How does a small protein grip a surface where oily side chains are mixed in with charges? The site on bacterial 2-amino-4-hydroxy-6-hydroxymethyldihydropteridine pyrophosphokinase, an enzyme of folate synthesis, combines aromatic rings with acidic and basic residues, many of them in loops. A binder has to cover nonpolar surface while leaving each charge a partner or access to water.

Target sequence: MTRAYLSLGSNLGDRGAHLRLGVEMSARGEPHRVSRVYRSEPVGGVAQEDFWNLVLEVTTTATPEALLARARDAEDAAGRVREVRWGPRTLDVDIVWVEGVTRDDEELTLPHPRAFERRFVLVPWRELRDDLVSEEDVARAGGGLSVLGTLETLH

The starting design is a 63-residue minibinder: RRKEIRLDNPEIIRREIRRAERILRRLEEQAAREGFPNMSEEARAALTYYRIFLRMLRRLLAR

Co-folded model of the target and the binder:
Amino acid sequence: MTRAYLSLGSNLGDRGAHLRLGVEMSARGEPHRVSRVYRSEPVGGVAQEDFWNLVLEVTTTATPEALLARARDAEDAAGRVREVRWGPRTLDVDIVWVEGVTRDDEELTLPHPRAFERRFVLVPWRELRDDLVSEEDVARAGGGLSVLGTLETLH
Amino acid sequence: RRKEIRLDNPEIIRREIRRAERILRRLEEQAAREGFPNMSEEARAALTYYRIFLRMLRRLLAR
């Protein structure tokens, strides 16, 4: 068993429903916990709604490849609207880190190379692992962020 | 070509700690010289990555 950290985001449609679907399909009934849900401002030149973001911790026997397949399945189940780079997303699921493993190949890079510059990853991750992510790490990262609530209470 | 490192052995973890410490020290020295906000996006991301990665490695070793 190892712990894996996934970053989930949605800014299209019923964002809470998409995040709940993403958590369910990524955890696959294995022990897990989630951060609170945060609102972040989208980047890019396209007007769109704010993202809702959370981090999922799964305690899992899955390989990194199996976790990636879960992420892709969850994204597919939420529908794919990928007409514009940096445009609206029904659901994004990124693997941030798998404890005990590093990877650097064309399919998968772990830890995720861009996770460590974004507050919408680091802040929810710090809720789960304040022994790994410090306040200084958060302060150095970019992006506006505010808390919305727990996934159970948002619609 | 896949580059996978399994962190399942204390000797491997210690070696990775030493490597990460050397890299982080160079990045912190660069941040002190230039100022963190003036570093490239890549260098800033690497600094944060190695800070967190070191904490992970030390947690694994302490088990």

Every structure and outcome here comes from a prediction model, so effects on binding are plausible guesses rather than measurements.

## Trial 1: K3→R and E41→D

Binder loop residue K3 makes a backbone hydrogen bond with target D104, while E41, in helix 2, rests against the like-charged target E117. What do K3→R and E41→D change?

The modelled interface holds level, so the starting design stays. Arginine keeps the backbone bond, and aspartate stops packing against E117 but remains near it. Both charges are conserved, which may explain the tie.

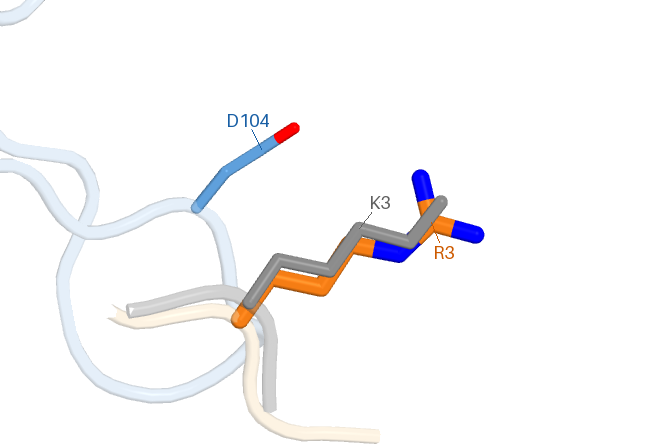
K3→R near target D104, with the old side chain gray, the new one orange and target residues blue. Throughout, dashed lines are the polar contacts of just the one model drawn; a bond that most other predictions lack is treated as absent in the text.

## Trial 2: F53→Q and R59→I

In binder helix 2, F53 touches target W97 and T102, and R59 forms a salt bridge with target D131. How do F53→Q and R59→I fare?

The modelled interface improves, and both substitutions are carried forward. Q53 still touches W97, and I59 lies against D131. Binder R44 gains a salt bridge with target E117, and binder R55 a hydrogen bond to target S134. The helix may sit better overall, though neither substitution can be credited alone.

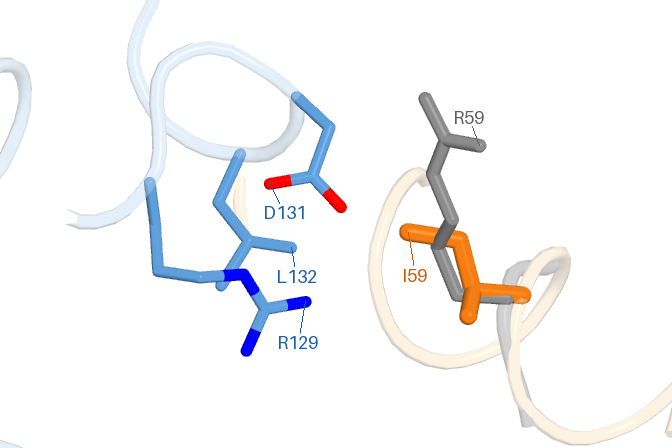
R59→I beside target R129, D131 and L132.

## Trial 3: L7→F and Y49→F

Binder loop residue L7 touches target G100 and bonds to its backbone, while Y49 in helix 2 meets target W97 and F116. What follows from L7→F and Y49→F?

Predicted binding is about the same, and neither is kept. F7 adds contact with target V101 and T102, and F49 with target P111. The ring at 49 probably matters more than its hydroxyl.

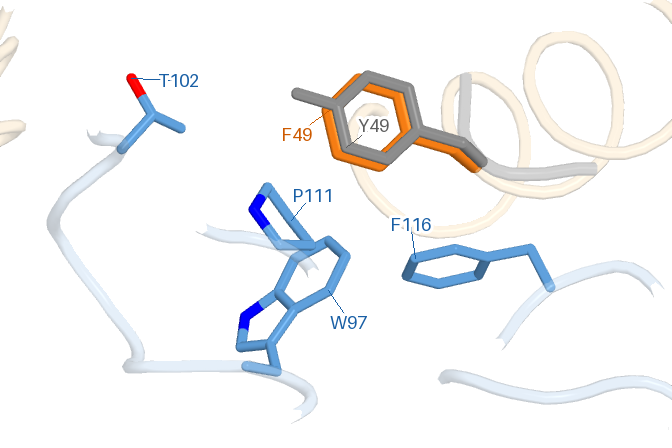
Y49→F among target W97, T102, P111 and F116.

## Trial 4: R6→E and L47→V

Binder loop residue R6 only grazes target G100 and V101, as L47 in helix 2 grazes target R140. Do R6→E and L47→V matter?

No real change is expected, and both are dropped. E6 has no lasting target contact, V47 still skims R140, and the loop's backbone bonds rearrange. Both side chains seem peripheral.

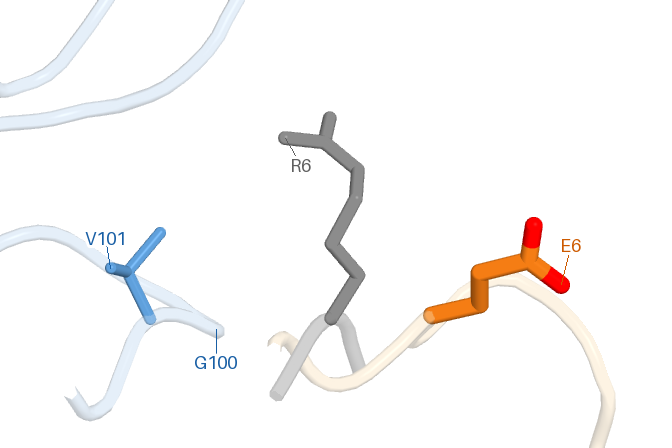
R6→E near target G100 and V101.

## Trial 5: E29→A and R51→K

E29, in binder helix 1, makes no steady target contact. R51, in helix 2, bonds to target S134 and forms salt bridges with E136 and D137, close to the target's positive R140. What about E29→A and R51→K?

The pair is expected to help and joins the best design so far. A29 stays off the interface, while K51 gives up those polar partners and leans on R140. The loop's backbone pairing shifts, joining binder K3 to target T102 and binder I5 to target G100. Alanine may favor the helix, but the contacts do not readily explain the gain.

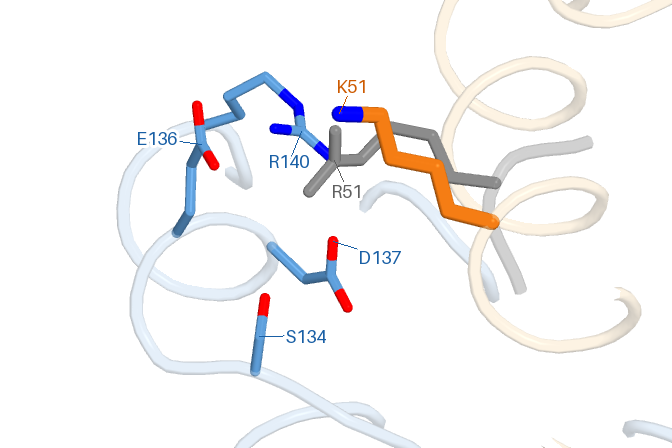
R51→K with target S134, E136, D137 and R140.

## Trial 6: E4→T and I59→Y

Binder loop residue E4 rests on target V101, and helix residue I59 on target D131. Where do E4→T and I59→Y lead?

The modelled interface deteriorates sharply, and both are discarded. T4 makes only glancing contacts, and Y59 hydrogen-bonds to target R3 and E99. The binder shifts, and its R2 loses a salt bridge with target E65. The tyrosine's new partners may come at the expense of the wider fit.

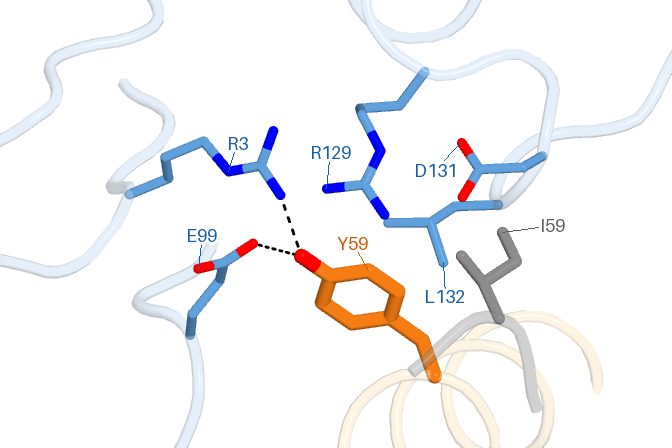
I59→Y with target R3, E99, R129, D131 and L132.

## Trial 7: E4→Q and R55→N

Binder E4 touches target V101. R55, in helix 2, hydrogen-bonds to target S134 and the L132 backbone, and pairs with target D137. What happens with E4→Q and R55→N?

They are expected to hurt badly and are not kept. Q4 still touches V101, and N55 holds L132 but loses S134 and D137. A short, neutral amide probably cannot replace arginine's reach and charge.

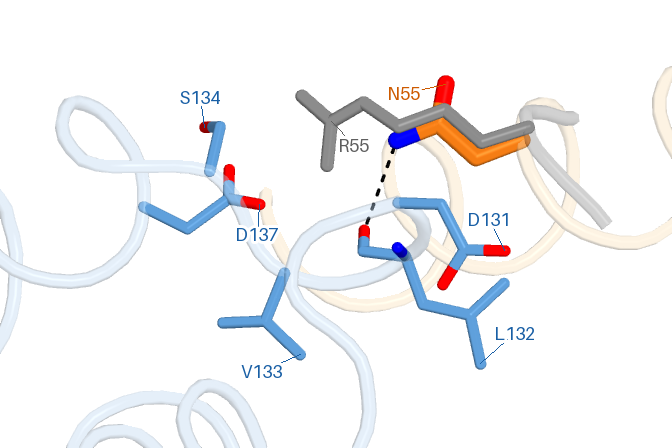
R55→N beside target D131, L132, V133, S134 and D137.

## Trial 8: E41→Q and M56→V

Along binder helix 2, E41 contacts target R114 and E117, and M56 contacts target W97 and E99. How does the design take E41→Q and M56→V?

The modelled interface deteriorates, so neither stays. Q41 trades charge repulsion for a hydrogen bond to E117. V56 touches target W97 and L132, but binder I52 loses contact with W97. Valine, shorter and less suited to helices, is the likelier cause.

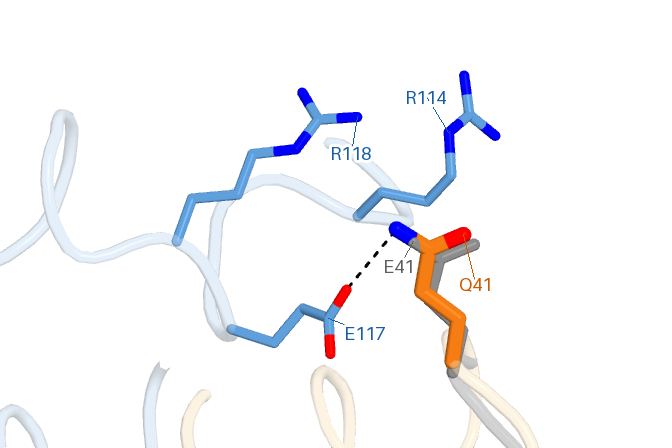
E41→Q near target R114, E117 and R118.

## Trial 9: R2→H and L47→E

Binder loop residue R2 pairs with target E65 and lies against target R103, while binder L47 brushes target R140. What do R2→H and L47→E bring?

The prediction hardly moves, and the best design so far stands. H2 keeps only the R103 contact. E47 forms a salt bridge with R140, but binder T48 loses its hydrogen bond to that arginine and binder K51 its packing. Gains and losses may cancel.

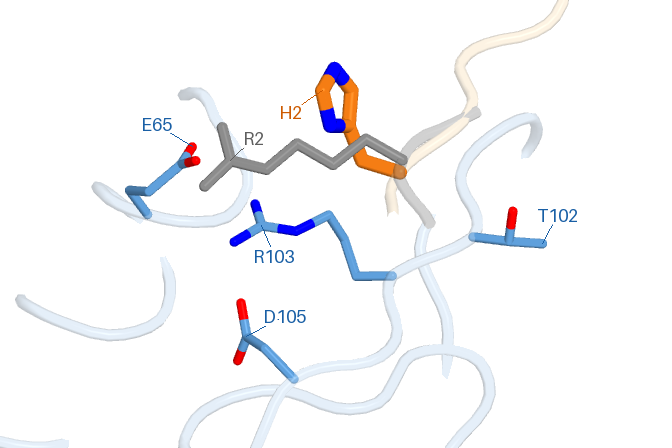
R2→H with target E65, T102, R103 and D105.

## Trial 10: K3→N and Q53→G

Binder K3 bonds to the backbone of target T102, and binder Q53 sits against target W97. What comes of K3→N and Q53→G?

This pair is expected to hurt and is dropped. The binder moves, N3 bonds to target D104 instead, and G53 scarcely reaches W97. Glycine plausibly costs both packing and helix stability, though the loop changes too.

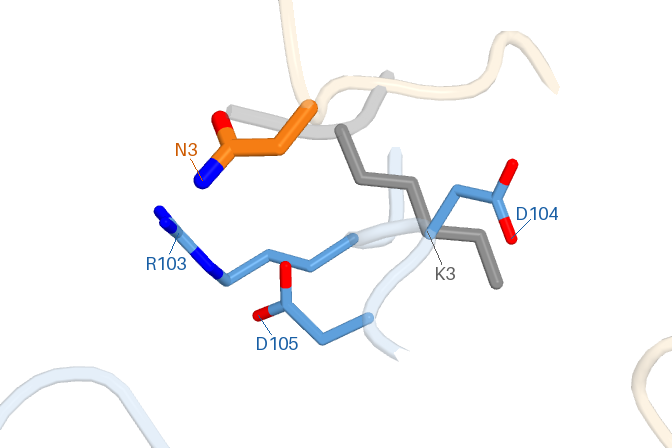
K3→N near target R103, D104 and D105, with the old binder laid onto the new pose.

## Trial 11: R1→M and L7→W

At the binder's tip, R1 lightly brushes target T102, R103 and D104, while L7 rests on target E99 and G100. How do R1→M and L7→W play out?

The modelled interface deteriorates greatly, and neither is retained. M1 finds no steady partner. W7 touches target G100 and T102 and takes over the G100 backbone bond from binder I5. Its bulk may displace the loop, although phenylalanine is tolerated here in an earlier design.

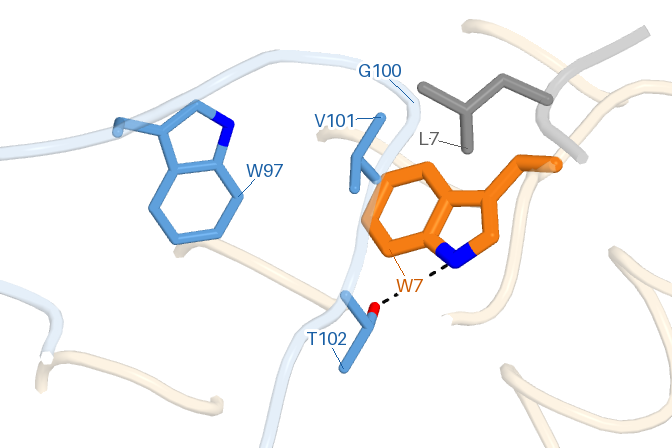
L7→W near target W97, G100, V101 and T102, with the old binder overlaid on the new pose.

## Trial 12: Q53→F and I59→R

Binder Q53 touches target W97, and binder I59 touches target D131. What if Q53→F and I59→R restore the starting residues?

The reversal is expected to hurt a great deal, so Q53 and I59 stay. F53 regains target T102, and R59 its salt bridge with D131, but R59 also sits near the positive target R129. The loop loses its backbone bonds to target T102 and G100. Repulsion or crowding of the loop could contribute, and the direction agrees with trial 2.

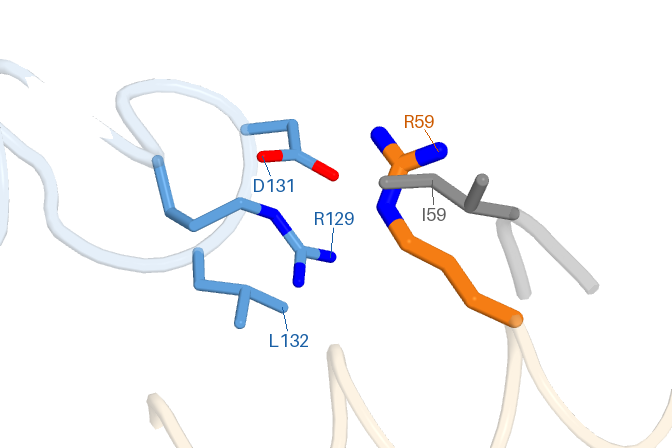
I59→R beside target R129, D131 and L132.

## Trial 13: R2→N and R55→Y

Binder R2 meets target E65 and R103, and binder R55 engages target L132, S134 and D137. What is the effect of R2→N and R55→Y?

The modelled interface deteriorates steeply, and both are set aside. In a shifted pose, N2 only grazes target D105. Y55 touches L132 and bonds to target D131, but loses arginine's polar links. As in trial 7, losing those links is a likely cause.

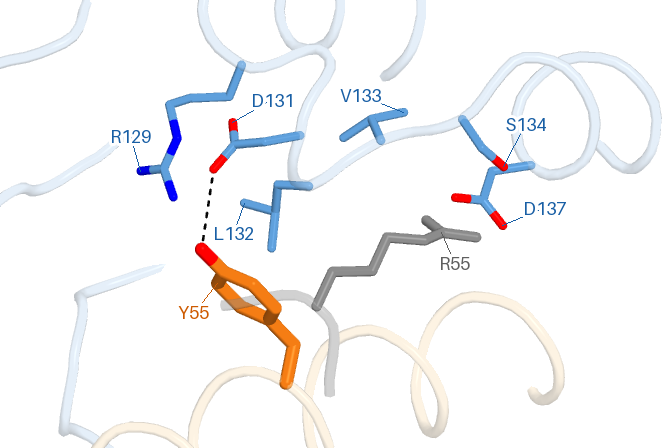
R55→Y with target R129, D131, L132, V133, S134 and D137.

## Trial 14: I5→L and F36→P

Binder I5 touches target G100 and bonds to its backbone, while F36, in the loop between the helices, lies against target R140. How do I5→L and F36→P compare?

They are expected to hurt and are left behind. L5 loses the backbone bond, and P36 has no steady target contact. Either loss could matter, since one removes a tie to the target loop and the other a ring against arginine.

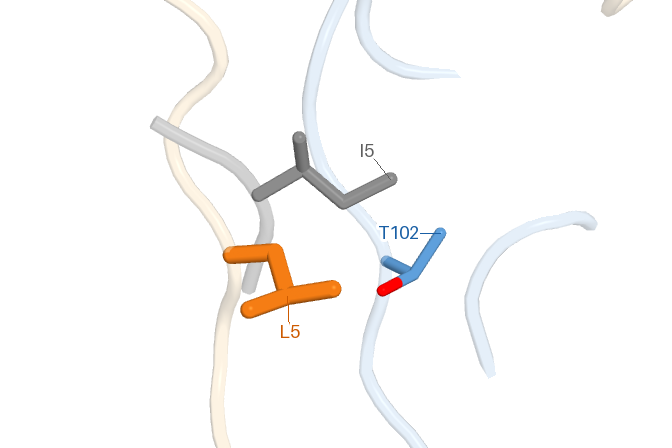
I5→L near target T102, with the old binder placed on the new pose.

## Trial 15: I5→V and L7→I

Binder I5 and L7 both contact target G100, and L7 also meets target E99. What do I5→V and L7→I do?

The modelled interface deteriorates, and neither is adopted. V5 touches target T102 without bonding to G100, I7 keeps only G100, and binder R2 loses target E65 and R103. The loop seems sensitive to side-chain shape even when its oily character is preserved.

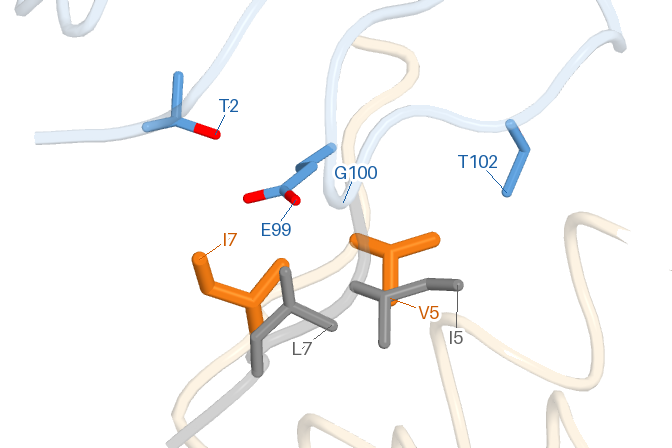
I5→V and L7→I with target T2, E99, G100 and T102.

## Trial 16: K3→R and F36→L

Binder K3 pairs with the backbone of target T102, and binder F36 rests on target R140. Where do K3→R and F36→L leave things?

The pair is expected to hurt and is dropped. Binder R3 bonds to target D104, and L36 still touches R140, but helix 2 loses packing on target R114 and its salt bridge with target E117. Because K3→R is part of a tie in trial 1, suspicion falls on the lost ring, though that trial uses a different background.

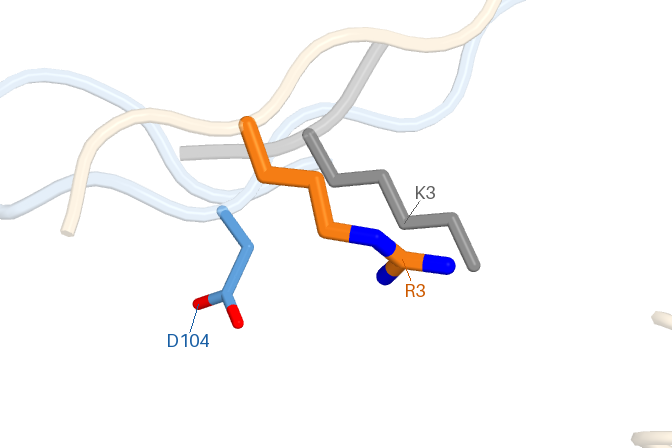
K3→R near target D104, with the old binder superimposed on the new pose.

## Trial 17: E41→Y and Y49→F

Binder E41 contacts target R114 and E117, and binder Y49 sits among target W97, P111 and F116. Do E41→Y and Y49→F make a difference?

The modelled interface fares about the same, and the best design so far stands. Y41 touches only R114, while F49 keeps tyrosine's partners. Again the hydroxyl at 49 looks dispensable.

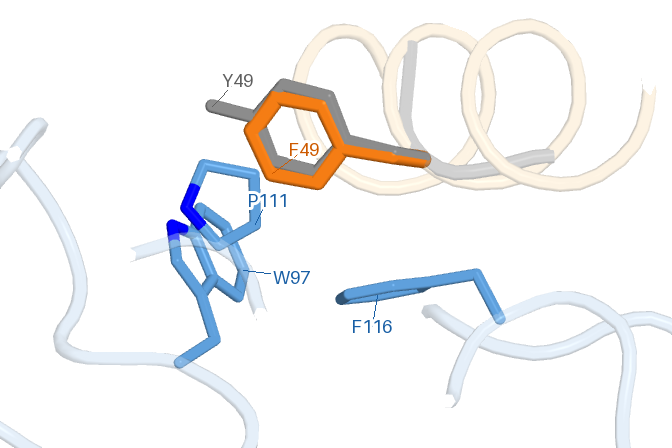
Y49→F among target W97, P111 and F116.

## Trial 18: E4→V and F36→P

Binder E4 lies against target V101, and binder F36 against target R140. What results from E4→V and F36→P?

They are expected to hurt, and neither is kept. The binder shifts, V4 only skims target P64 and T102, and P36 has no lasting contact. The loop also loses its salt bridge with target E65 and backbone bond to T102. Proline at 36 recurs from trial 14, but either substitution could be responsible.

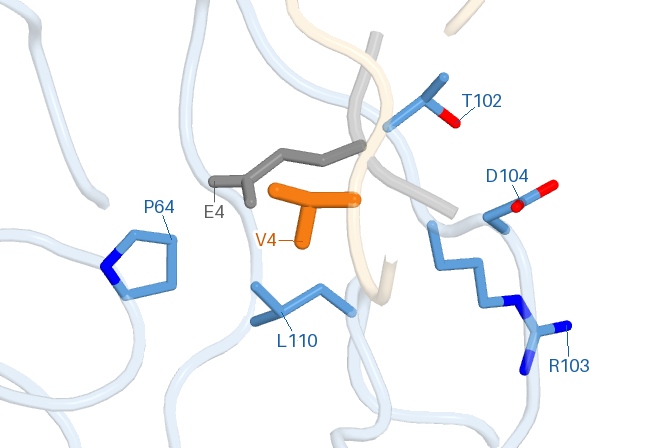
E4→V near target P64, T102, R103, D104 and L110, with the old binder laid onto the new pose.

## What this target wants

The best design overall comes from trial 5 and carries E29→A, R51→K, F53→Q and R59→I. Its interface is confidently predicted, and it is expected to bind far better than the start.

Final sequence: RRKEIRLDNPEIIRREIRRAERILRRLEAQAAREGFPNMSEEARAALTYYKIQLRMLRILLAR

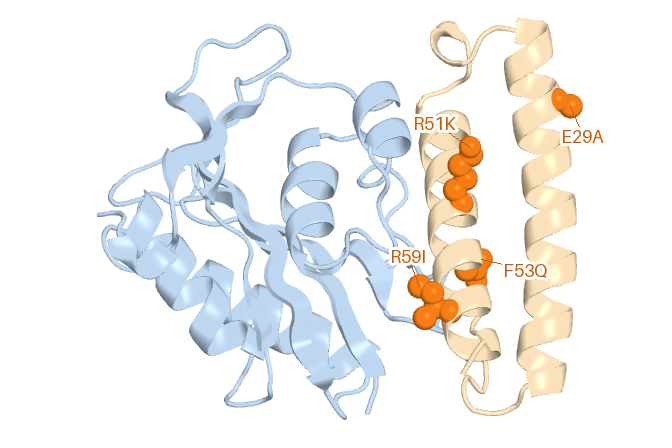
The final complex, with the target pale blue, the binder pale orange and side chains that differ from the start as orange spheres.

The predictions favor a helix that covers target W97 and F116, using binder A45, T48, Y49, I52, Q53 and M56. Either tyrosine or phenylalanine suits 49, and methionine appears preferable to valine at 56. Positions 45, 48 and 52 are untested. At 55 the predictions favor arginine, which reaches target L132, S134 and D137. Glutamine at 53 with isoleucine at 59 is the best-supported pair, since it is tested in both directions.

Beyond the helix, the models favor a binder loop paired with the backbone of target G100 and T102, retaining E4, I5 and L7, and an aromatic F36 against target R140. Binder positions 6, 41 and 47 look more permissive.

Because substitutions come in pairs, individual warnings are inferences. The predictions disfavor replacing R55 or F36, glycine at 53, tryptophan at 7, and tyrosine or arginine at 59. They also give little reason to chase salt bridges for their own sake, favoring side chains that let the helix and loop sit well together.